Interviewer: The target is a BetI-type transcriptional repressor C-terminal domain-containing protein, and the site spans two helices and their connecting loop. The binder is an antibody Fv.

Target: MNSSPPPLSLSITYKQAQRLTHYIQIFRRFAWENIEPTAERNAELRALQALHGRIMSKMDQHNESITLSIMPDERLAMKMMISHVLGRYQVSAATRERTLAIADLTALKSFLDGN

Starting design: VH: EVQLQQSGPELVKPGASVKMSCKASGYTFTSYAMHWVKQKPGQGLEWIGYIAPKSGYTKYNEKFKGKATLTSDKSSSTAYMELSSLTSEDSAVYYCARLTKLYYWGQGTLVTVSA VL: DIVMTQSPATLSVTPGDRVSLSCRASQSINDFLHWYRQKSHESPRLLIKYADELESGIPSRFSGSGSGSDFTLSINSVEPEDVGVYYCQNIYDFLLTFGSGTKLEIK

The two are predicted to dock like this:
């Protein structure tokens, strides 16, 4: 493998960052319980754990806007997370949480697909 | 009914090796990792590692790399752990366990290392 | 590595007491924390999953709370059968670390 693609720059609000950490943990729990714990699964979860840690660190600065650098391995893991969590919310009860989650995850999906 | 049936106690000499077994019944053996946990007399629980029987993938606590070797036999639904170069520090009860979705523990295998 | 610290090491109580057992992680593990009880000469038994989810078949006097790095297991009215050692377990990373344990005794 020569070189990885450059990281993506994602700008989101503090509130969007909070919800993103929640979506990551929903997927990590699902994967822990339901996906065979191979090297591949563990690499994907490690990538999401690293992203989660950077989001938390940025949130500790309490800025209204947060800029995240999305690494190539995190991008792939995010696509898997979005696919699962979006599908989960789409079949859940109609709540404000569901409405926000579908909007968030749809926007993230479009961002990742467009880059 | 799910059962994890472990092999019987072992009395072994320093420098030797021992291989113990854990036979699973009542669930699909290849769908879940088998974990191994050490407990020295009167002490706490220490995670050794797991094997994912479908792929044969293993993950070890770094402390136990070179000490423990995890294998499995899909046809007999049996997981194995071999401990090498035994010392008195290896005298303990060793548990096999399934630690995802539904949680099951074997009854433990006592290993006593005596000169 | 994530270190799990449990306190107190030993807790001596009278039946009927409300008790709380503490578990602290060296970094945030969100709610990726399980609680077990091990009775003398038995295998550990899962009590609580993901900090606050009571396992099927466990009496409702047991409850869990907390998230991040500070977690509590509560027994609202201790019974003699609750004697044993209680362990918290980190499941946040790939090193499934147990705490040192809290021994619960009846006076």
């Amino acid at each position: 493998m020569n070189s990885s693609p450059p990281p993506l720059s994602l700008s989101i609000t503090y509130k969007q960052a909070q919800r993103l950490t929640h979506y990551i943990q929903i997927f990590r729990r699902f994967a822990w319980e339901n996906i065979e714990p191979t090297a591949e699964r563990n690499a994907e979860l490690r990538a999401l754990q690293a992203l989660h840690g950077r989001i938390m660190s940025k949130m500790d600065q309490h800025n209204e806007s947060i800029t995240l650098s999305i690494m190539p391995d995190e991008r792939l893991a995010m696509k898997m997370m979005i696919s699962h969590v979006l599908g989960r919310y789409q079949v859940s009860a109609a709540t404000r949480e569901r409405t926000l989650a579908i909007a968030d995850l749809t926007a993230l999906k479009s961002f990742l697909d467009g880059n | 009914e799910v059962q994890l049936q472990q092999s019987g106690p072992e009395l072994v000499k320093p420098g030797a090796s021992v291989k113990m077994s854990c036979k699973a019944s009542g669930y699909t053996f290849t769908s879940y990792a088998m974990h191994w946990v050490k407990q020295k007399p009167g002490q706490g629980l220490e995670w050794i590692g797991y094997i994912a029987p479908k792929s044969g993938y293993t993950k070890y606590n770094e402390k136990f790399k070179g000490k423990a070797t995890l294998t499995s036999d899909k046809s007999s639904s049996t997981a194995y752990m071999e401990l090498s170069s035994l010392t008195s520090e290896d005298s303990a009860v060793y548990y096999c366990a399934r630690l995802t979705k539904l949680y099951y523990w074997g009854q433990g295998t006592l290993v006593t290392v005596s000169a | 590595d994530i270190v799990m610290t449990q306190s107190p090491a030993t807790l001596s109580v009278t039946p009927g007491d409300r008790v709380s057992l503490s578990c602290r992680a060296s970094q945030s593990i969100n709610d990726f924390l399980h609680w077990y009880r091990q009775k003398s000469h038995e295998s550990p038994r899962l009590l609580i999953k993901y900090a606050d989810e009571l396992e099927s078949g466990i009496p409702s006097r047991f409850s869990g709370s907390g998230s991040g790095s500070d977690f509590t297991l509560s027994i609202n009215s201790v019974e003699p059968e609750d004697v044993g050692v209680y362990y918290c377990q980190n499941i946040y990373d790939f090193l499934l670390t147990f705490g040192s344990g809290t021994k619960l005794e009846i006076k």

How should I read the results?

Designer: The structures are computed, so every effect on binding is a prediction rather than a measurement. Binder residues are marked HC for heavy chain or LC for light chain; unmarked residues belong to the target. Numbering is sequential along each chain.

Interviewer: The first step is HC Y57F + LC L96F. HC Y57 rests against P37, T38 and A39, and LC L96 against W32. Is the pair expected to enhance or reduce affinity?

Designer: To reduce it greatly, so the starting design remains the current lead. HC F57 loses contact with P37, while LC F96 still meets W32. The missing hydroxyl or the extra bulk beside W32 could be responsible.

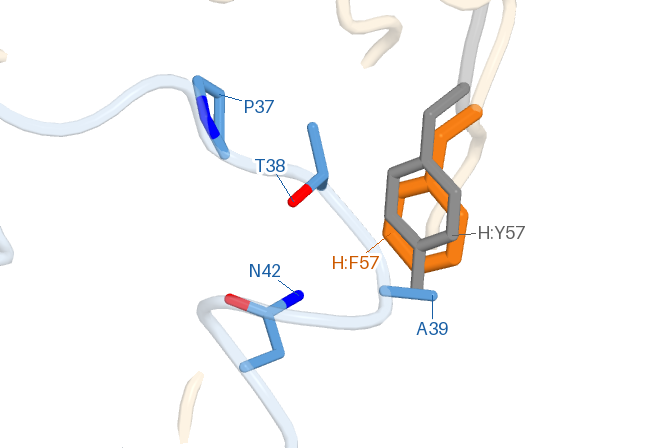
HC Y57F beside P37, T38, A39 and N42, with the old side chain gray, the new one orange and target residues blue. Here and below, any dashes link polar atoms that lie close in one sampled model; the text counts only contacts that most of the models share.

Interviewer: In HC L99N + LC I91V, the leucine only grazes W32, while the isoleucine packs against it. True or false: these mutations would favor binding.

Designer: False; predicted binding weakens, and both are dropped. The replacements meet W32 much as before, and HC K101 gains packing with E33, so the contacts don't explain the loss.

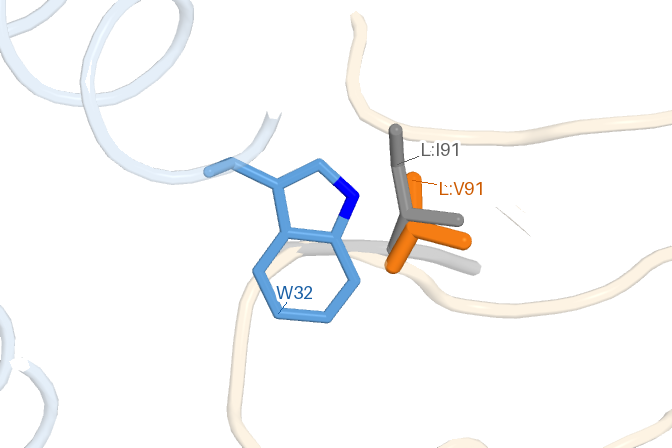
LC I91V beside W32.

Interviewer: LC N30E replaces an asparagine that touches and hydrogen-bonds to Q25. Does it improve the binder?

Designer: It appears so in the model, and this becomes the current lead. LC E30 keeps the hydrogen bond and adds a salt bridge to R28. That charge pairing probably outweighs the contacts lost between LC Y92 and R28 and between LC F32 and R29.

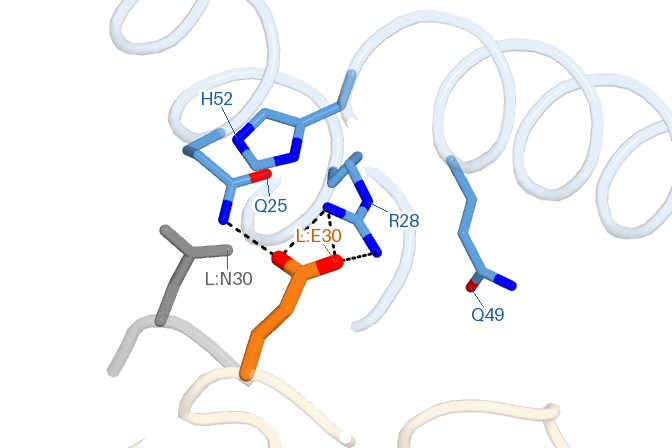
LC N30E with Q25, R28, Q49 and H52.

Interviewer: LC I91N changes the isoleucine lying against W32. Explain what it does to binding.

Designer: It impairs predicted binding and is not kept. Asparagine still touches W32 but makes no hydrogen bond to it, so in this setting a polar group may be shielded from water without compensation.

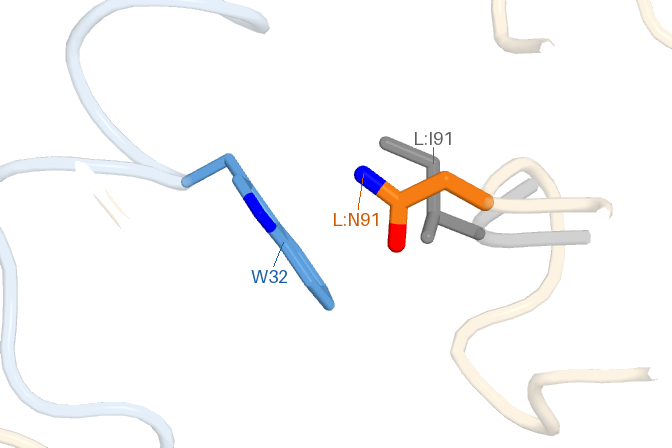
LC I91N beside W32.

Interviewer: Take LC D31S + LC F94H. The aspartate forms a salt bridge with R29, and the phenylalanine sits against W32, L45 and R46. Is this likely to hurt the interaction?

Designer: Yes, a large loss is predicted, and the current lead stands. The binder shifts position, with LC S31 just brushing H22 and LC H94 lying against Y14 and H62. Losing a charge pair and a hydrophobic anchor together may unsettle the original fit.

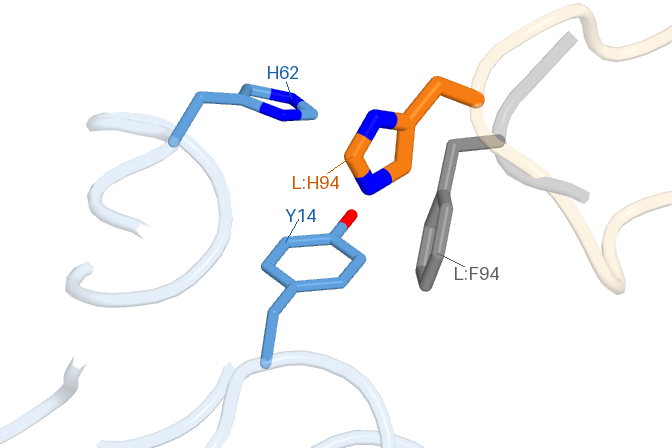
LC F94H with Y14 and H62, the old binder superimposed on the new pose.

Interviewer: Next is HC Y50L + LC F94W. The tyrosine touches P37 and hydrogen-bonds to its backbone and to N42; the phenylalanine meets W32, L45 and R46. Should affinity rise or fall?

Designer: It is expected to fall, so neither mutation stays. LC W94 keeps the same partners, while HC L50 touches P37 but loses both hydrogen bonds. That is the likelier cause, though the larger ring could contribute.

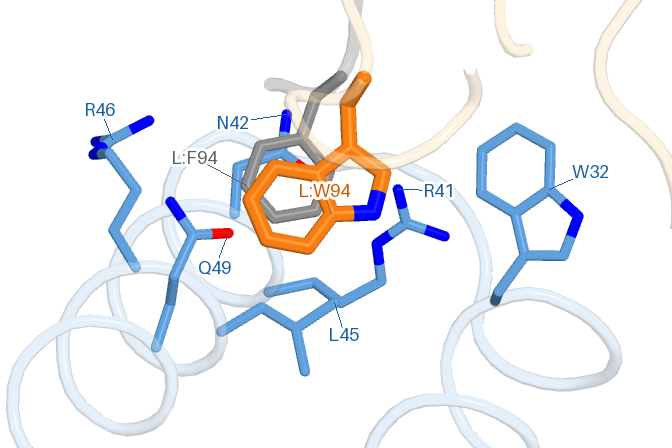
LC F94W among W32, R41, N42, L45, R46 and Q49.

Interviewer: HC Y32H + LC I91M replaces a tyrosine skimming E33 and the isoleucine against W32. True or false: this would favor binding over the current lead.

Designer: False; predicted binding is about the same, and the pair is not adopted. HC H32 has no lasting target contact, and methionine still packs against W32, plausibly serving as an equivalent hydrophobic surface.

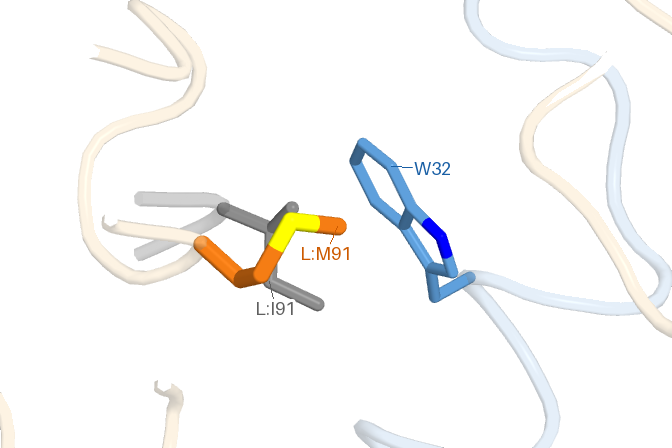
LC I91M beside W32.

Interviewer: With HC Y57F + HC K59R, the tyrosine covers P37, T38 and A39, and the lysine lies near the similarly charged R46. Is the binder improved?

Designer: It appears not; modelled binding worsens, and both are discarded. HC F57 keeps those contacts, HC R59 leaves a positive charge near R46, and LC F94 loses touch with R46. The lost hydroxyl or a bulkier cation could be to blame.

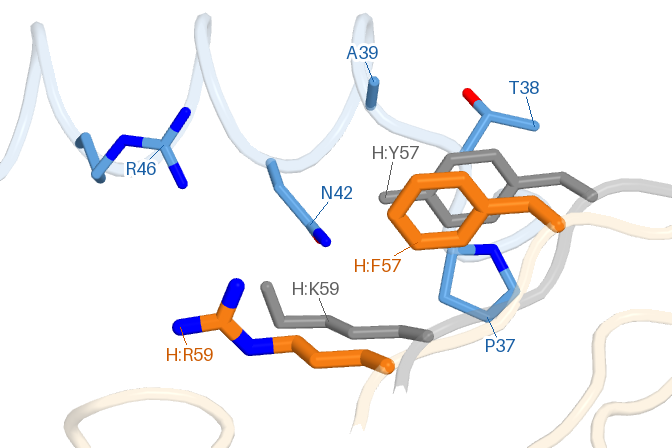
HC Y57F + HC K59R with P37, T38, A39, N42 and R46.

Interviewer: In LC I91N + LC L95P, the isoleucine meets W32, while the leucine has no consistent target contact. Explain the effect on binding.

Designer: Predicted binding improves, and both join the current lead. LC N91 now hydrogen-bonds to W32 as well as touching it. LC D93 gains a salt bridge to R46 and LC F32 regains R29, though LC F94 loses L45 and R46. Since the asparagine alone was unfavorable, the proline seems to make the difference, perhaps by shaping the loop, as it has no stable target contact itself.

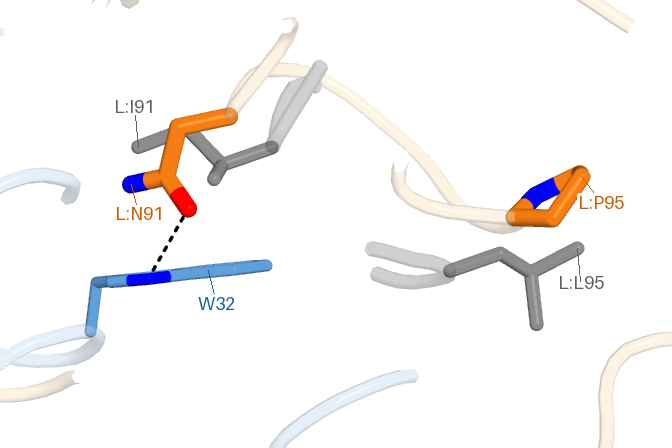
LC I91N + LC L95P with W32.

Interviewer: Consider HC Y57H + LC Y50M. HC Y57 lies along P37, T38 and A39; LC Y50 leans on R29 and hydrogen-bonds to E33. Is this likely to harm the interaction?

Designer: Yes, severely by prediction, so neither is kept. Both replacements retain their packing, but methionine loses the E33 bond. HC Y50 also loses its bond to P37, and a Q25 bond passes from LC E30 to LC D31. A weakened hydrogen-bond network is a plausible cause.

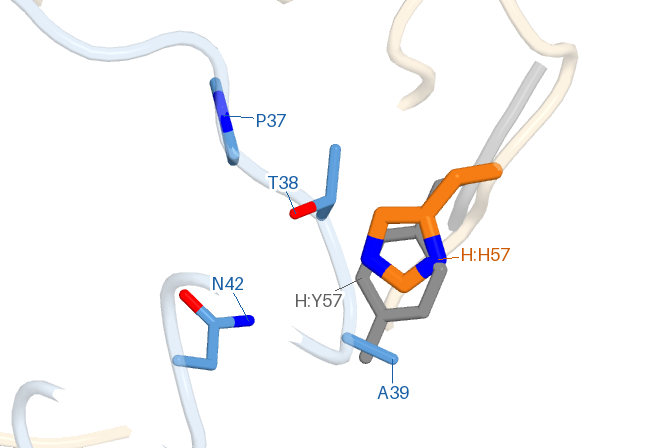
HC Y57H beside P37, T38, A39 and N42.

Interviewer: HC S55G + LC L96V alters a serine that hydrogen-bonds to E36 through backbone and side chain, and a leucine touching W32. Is it expected to enhance or reduce affinity?

Designer: To reduce it, leaving the current lead unchanged. Glycine hardly reaches E36, and valine has no steady hold on the target. Both are probably too small, though their effects cannot be separated here.

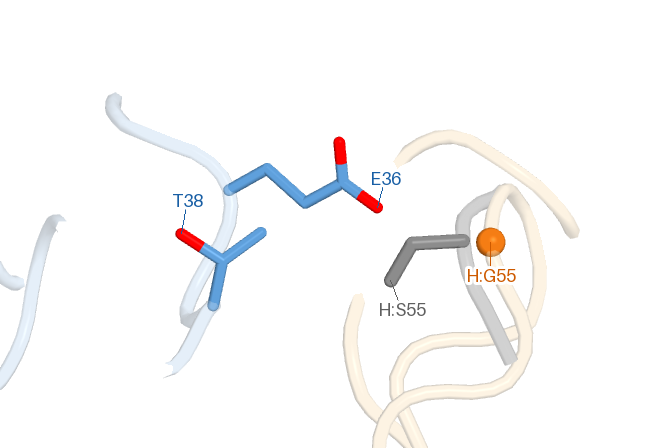
HC S55G with E36 and T38.

Interviewer: LC N91P replaces the asparagine that touches and hydrogen-bonds to W32. True or false: it would favor binding.

Designer: False; computed binding is essentially unaffected, and asparagine stays. Proline keeps the packing without the hydrogen bond, suggesting that this bond is dispensable.

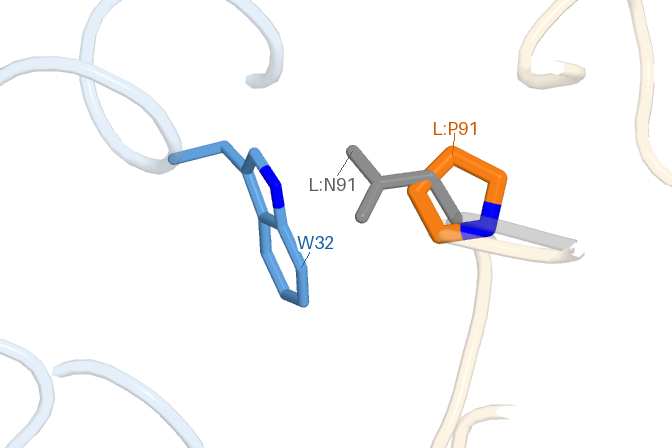
LC N91P beside W32.

Interviewer: For HC Y32H + LC D31E, the tyrosine now has no stable target contact, and the aspartate pairs with R29. Does this step improve the binder?

Designer: It appears so from the prediction, and both enter the current lead. LC E31 trades the salt bridge for a hydrogen bond to Q25, while HC H32 still lacks a steady contact. Elsewhere, the HC L99 backbone hydrogen-bonds to W32 and HC T100 packs against it. That closer fit may explain the gain, but neither mutation is isolated.

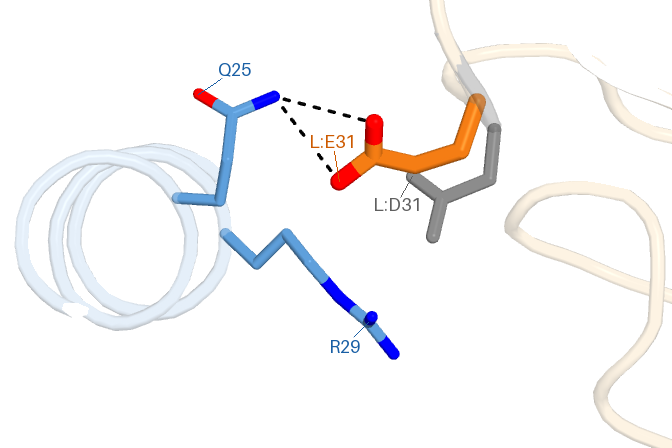
LC D31E with Q25 and R29.

Interviewer: LC E31D + LC P95Q changes the glutamate bonded to Q25 and the proline without a regular target contact. Explain what happens to binding.

Designer: It is predicted to weaken greatly, and both are rejected. LC D31 recovers the R29 salt bridge, and LC Q95 makes no lasting contact. HC L99 and HC T100 lose their hold on W32, despite new contacts from LC K49 and LC F94. A looser loop or a poorer fit around W32 may be responsible.

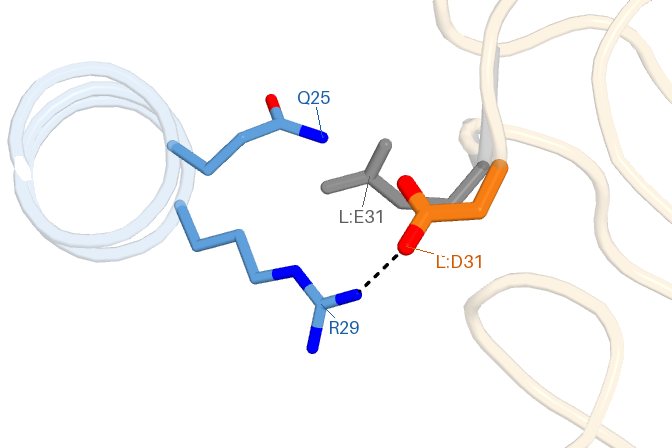
LC E31D with Q25 and R29.

Interviewer: LC Y50H replaces the tyrosine resting on R29 and bonded to E33. Is it likely to hurt the interaction?

Designer: Yes, weaker binding is predicted, so tyrosine stays. Histidine still touches R29 but loses the E33 bond, probably because it is shorter. HC T100 also loses its W32 packing, and a new salt bridge from LC K49 to E33 apparently fails to compensate.

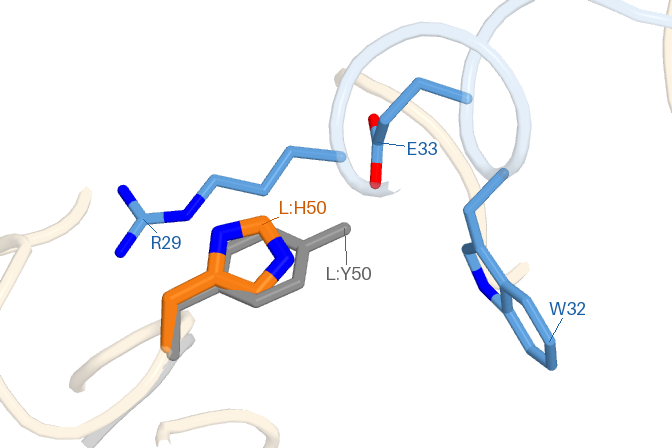
LC Y50H with R29, W32 and E33.

Interviewer: Which design is best overall?

Designer: The one carrying HC Y32H + LC N30E + LC D31E + LC I91N + LC L95P. It is predicted to bind far better than the start, with a confidently modelled interface.

Final design: VH: EVQLQQSGPELVKPGASVKMSCKASGYTFTSHAMHWVKQKPGQGLEWIGYIAPKSGYTKYNEKFKGKATLTSDKSSSTAYMELSSLTSEDSAVYYCARLTKLYYWGQGTLVTVSA VL: DIVMTQSPATLSVTPGDRVSLSCRASQSIEEFLHWYRQKSHESPRLLIKYADELESGIPSRFSGSGSGSDFTLSINSVEPEDVGVYYCQNNYDFPLTFGSGTKLEIK

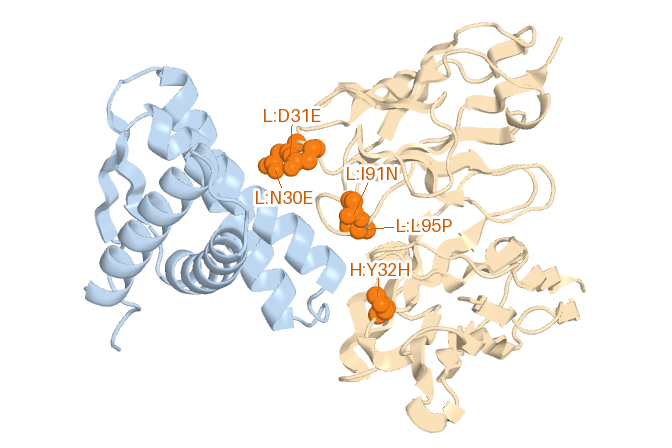
The whole final complex, with the target pale blue, the binder pale orange and side chains that differ from the start as orange spheres.

Interviewer: What does this target want from a binder?

Designer: The predictions favor acidic partners for its arginines: LC E30 at R28, LC E53 at R29 and LC D93 at R46. Only the first has support from a single mutation. LC E31 adds a hydrogen bond to Q25.

They also favor surrounding W32 with an aromatic LC F94, a hydrophobic LC L96, HC T100 and the HC L99 backbone. LC position 91 accepts several side chains, but asparagine fares well only alongside LC P95, so a residue without direct contact can matter.

Hydroxyl groups appear to suit the polar contacts: HC Y50 at P37 and N42, HC S55 at E36 and LC Y50 at E33, with HC Y57 covering the target's loop. The predictions argue against replacing these tyrosines, removing the serine side chain, resizing LC L96 or exchanging LC F94, although most of those warnings come from paired mutations.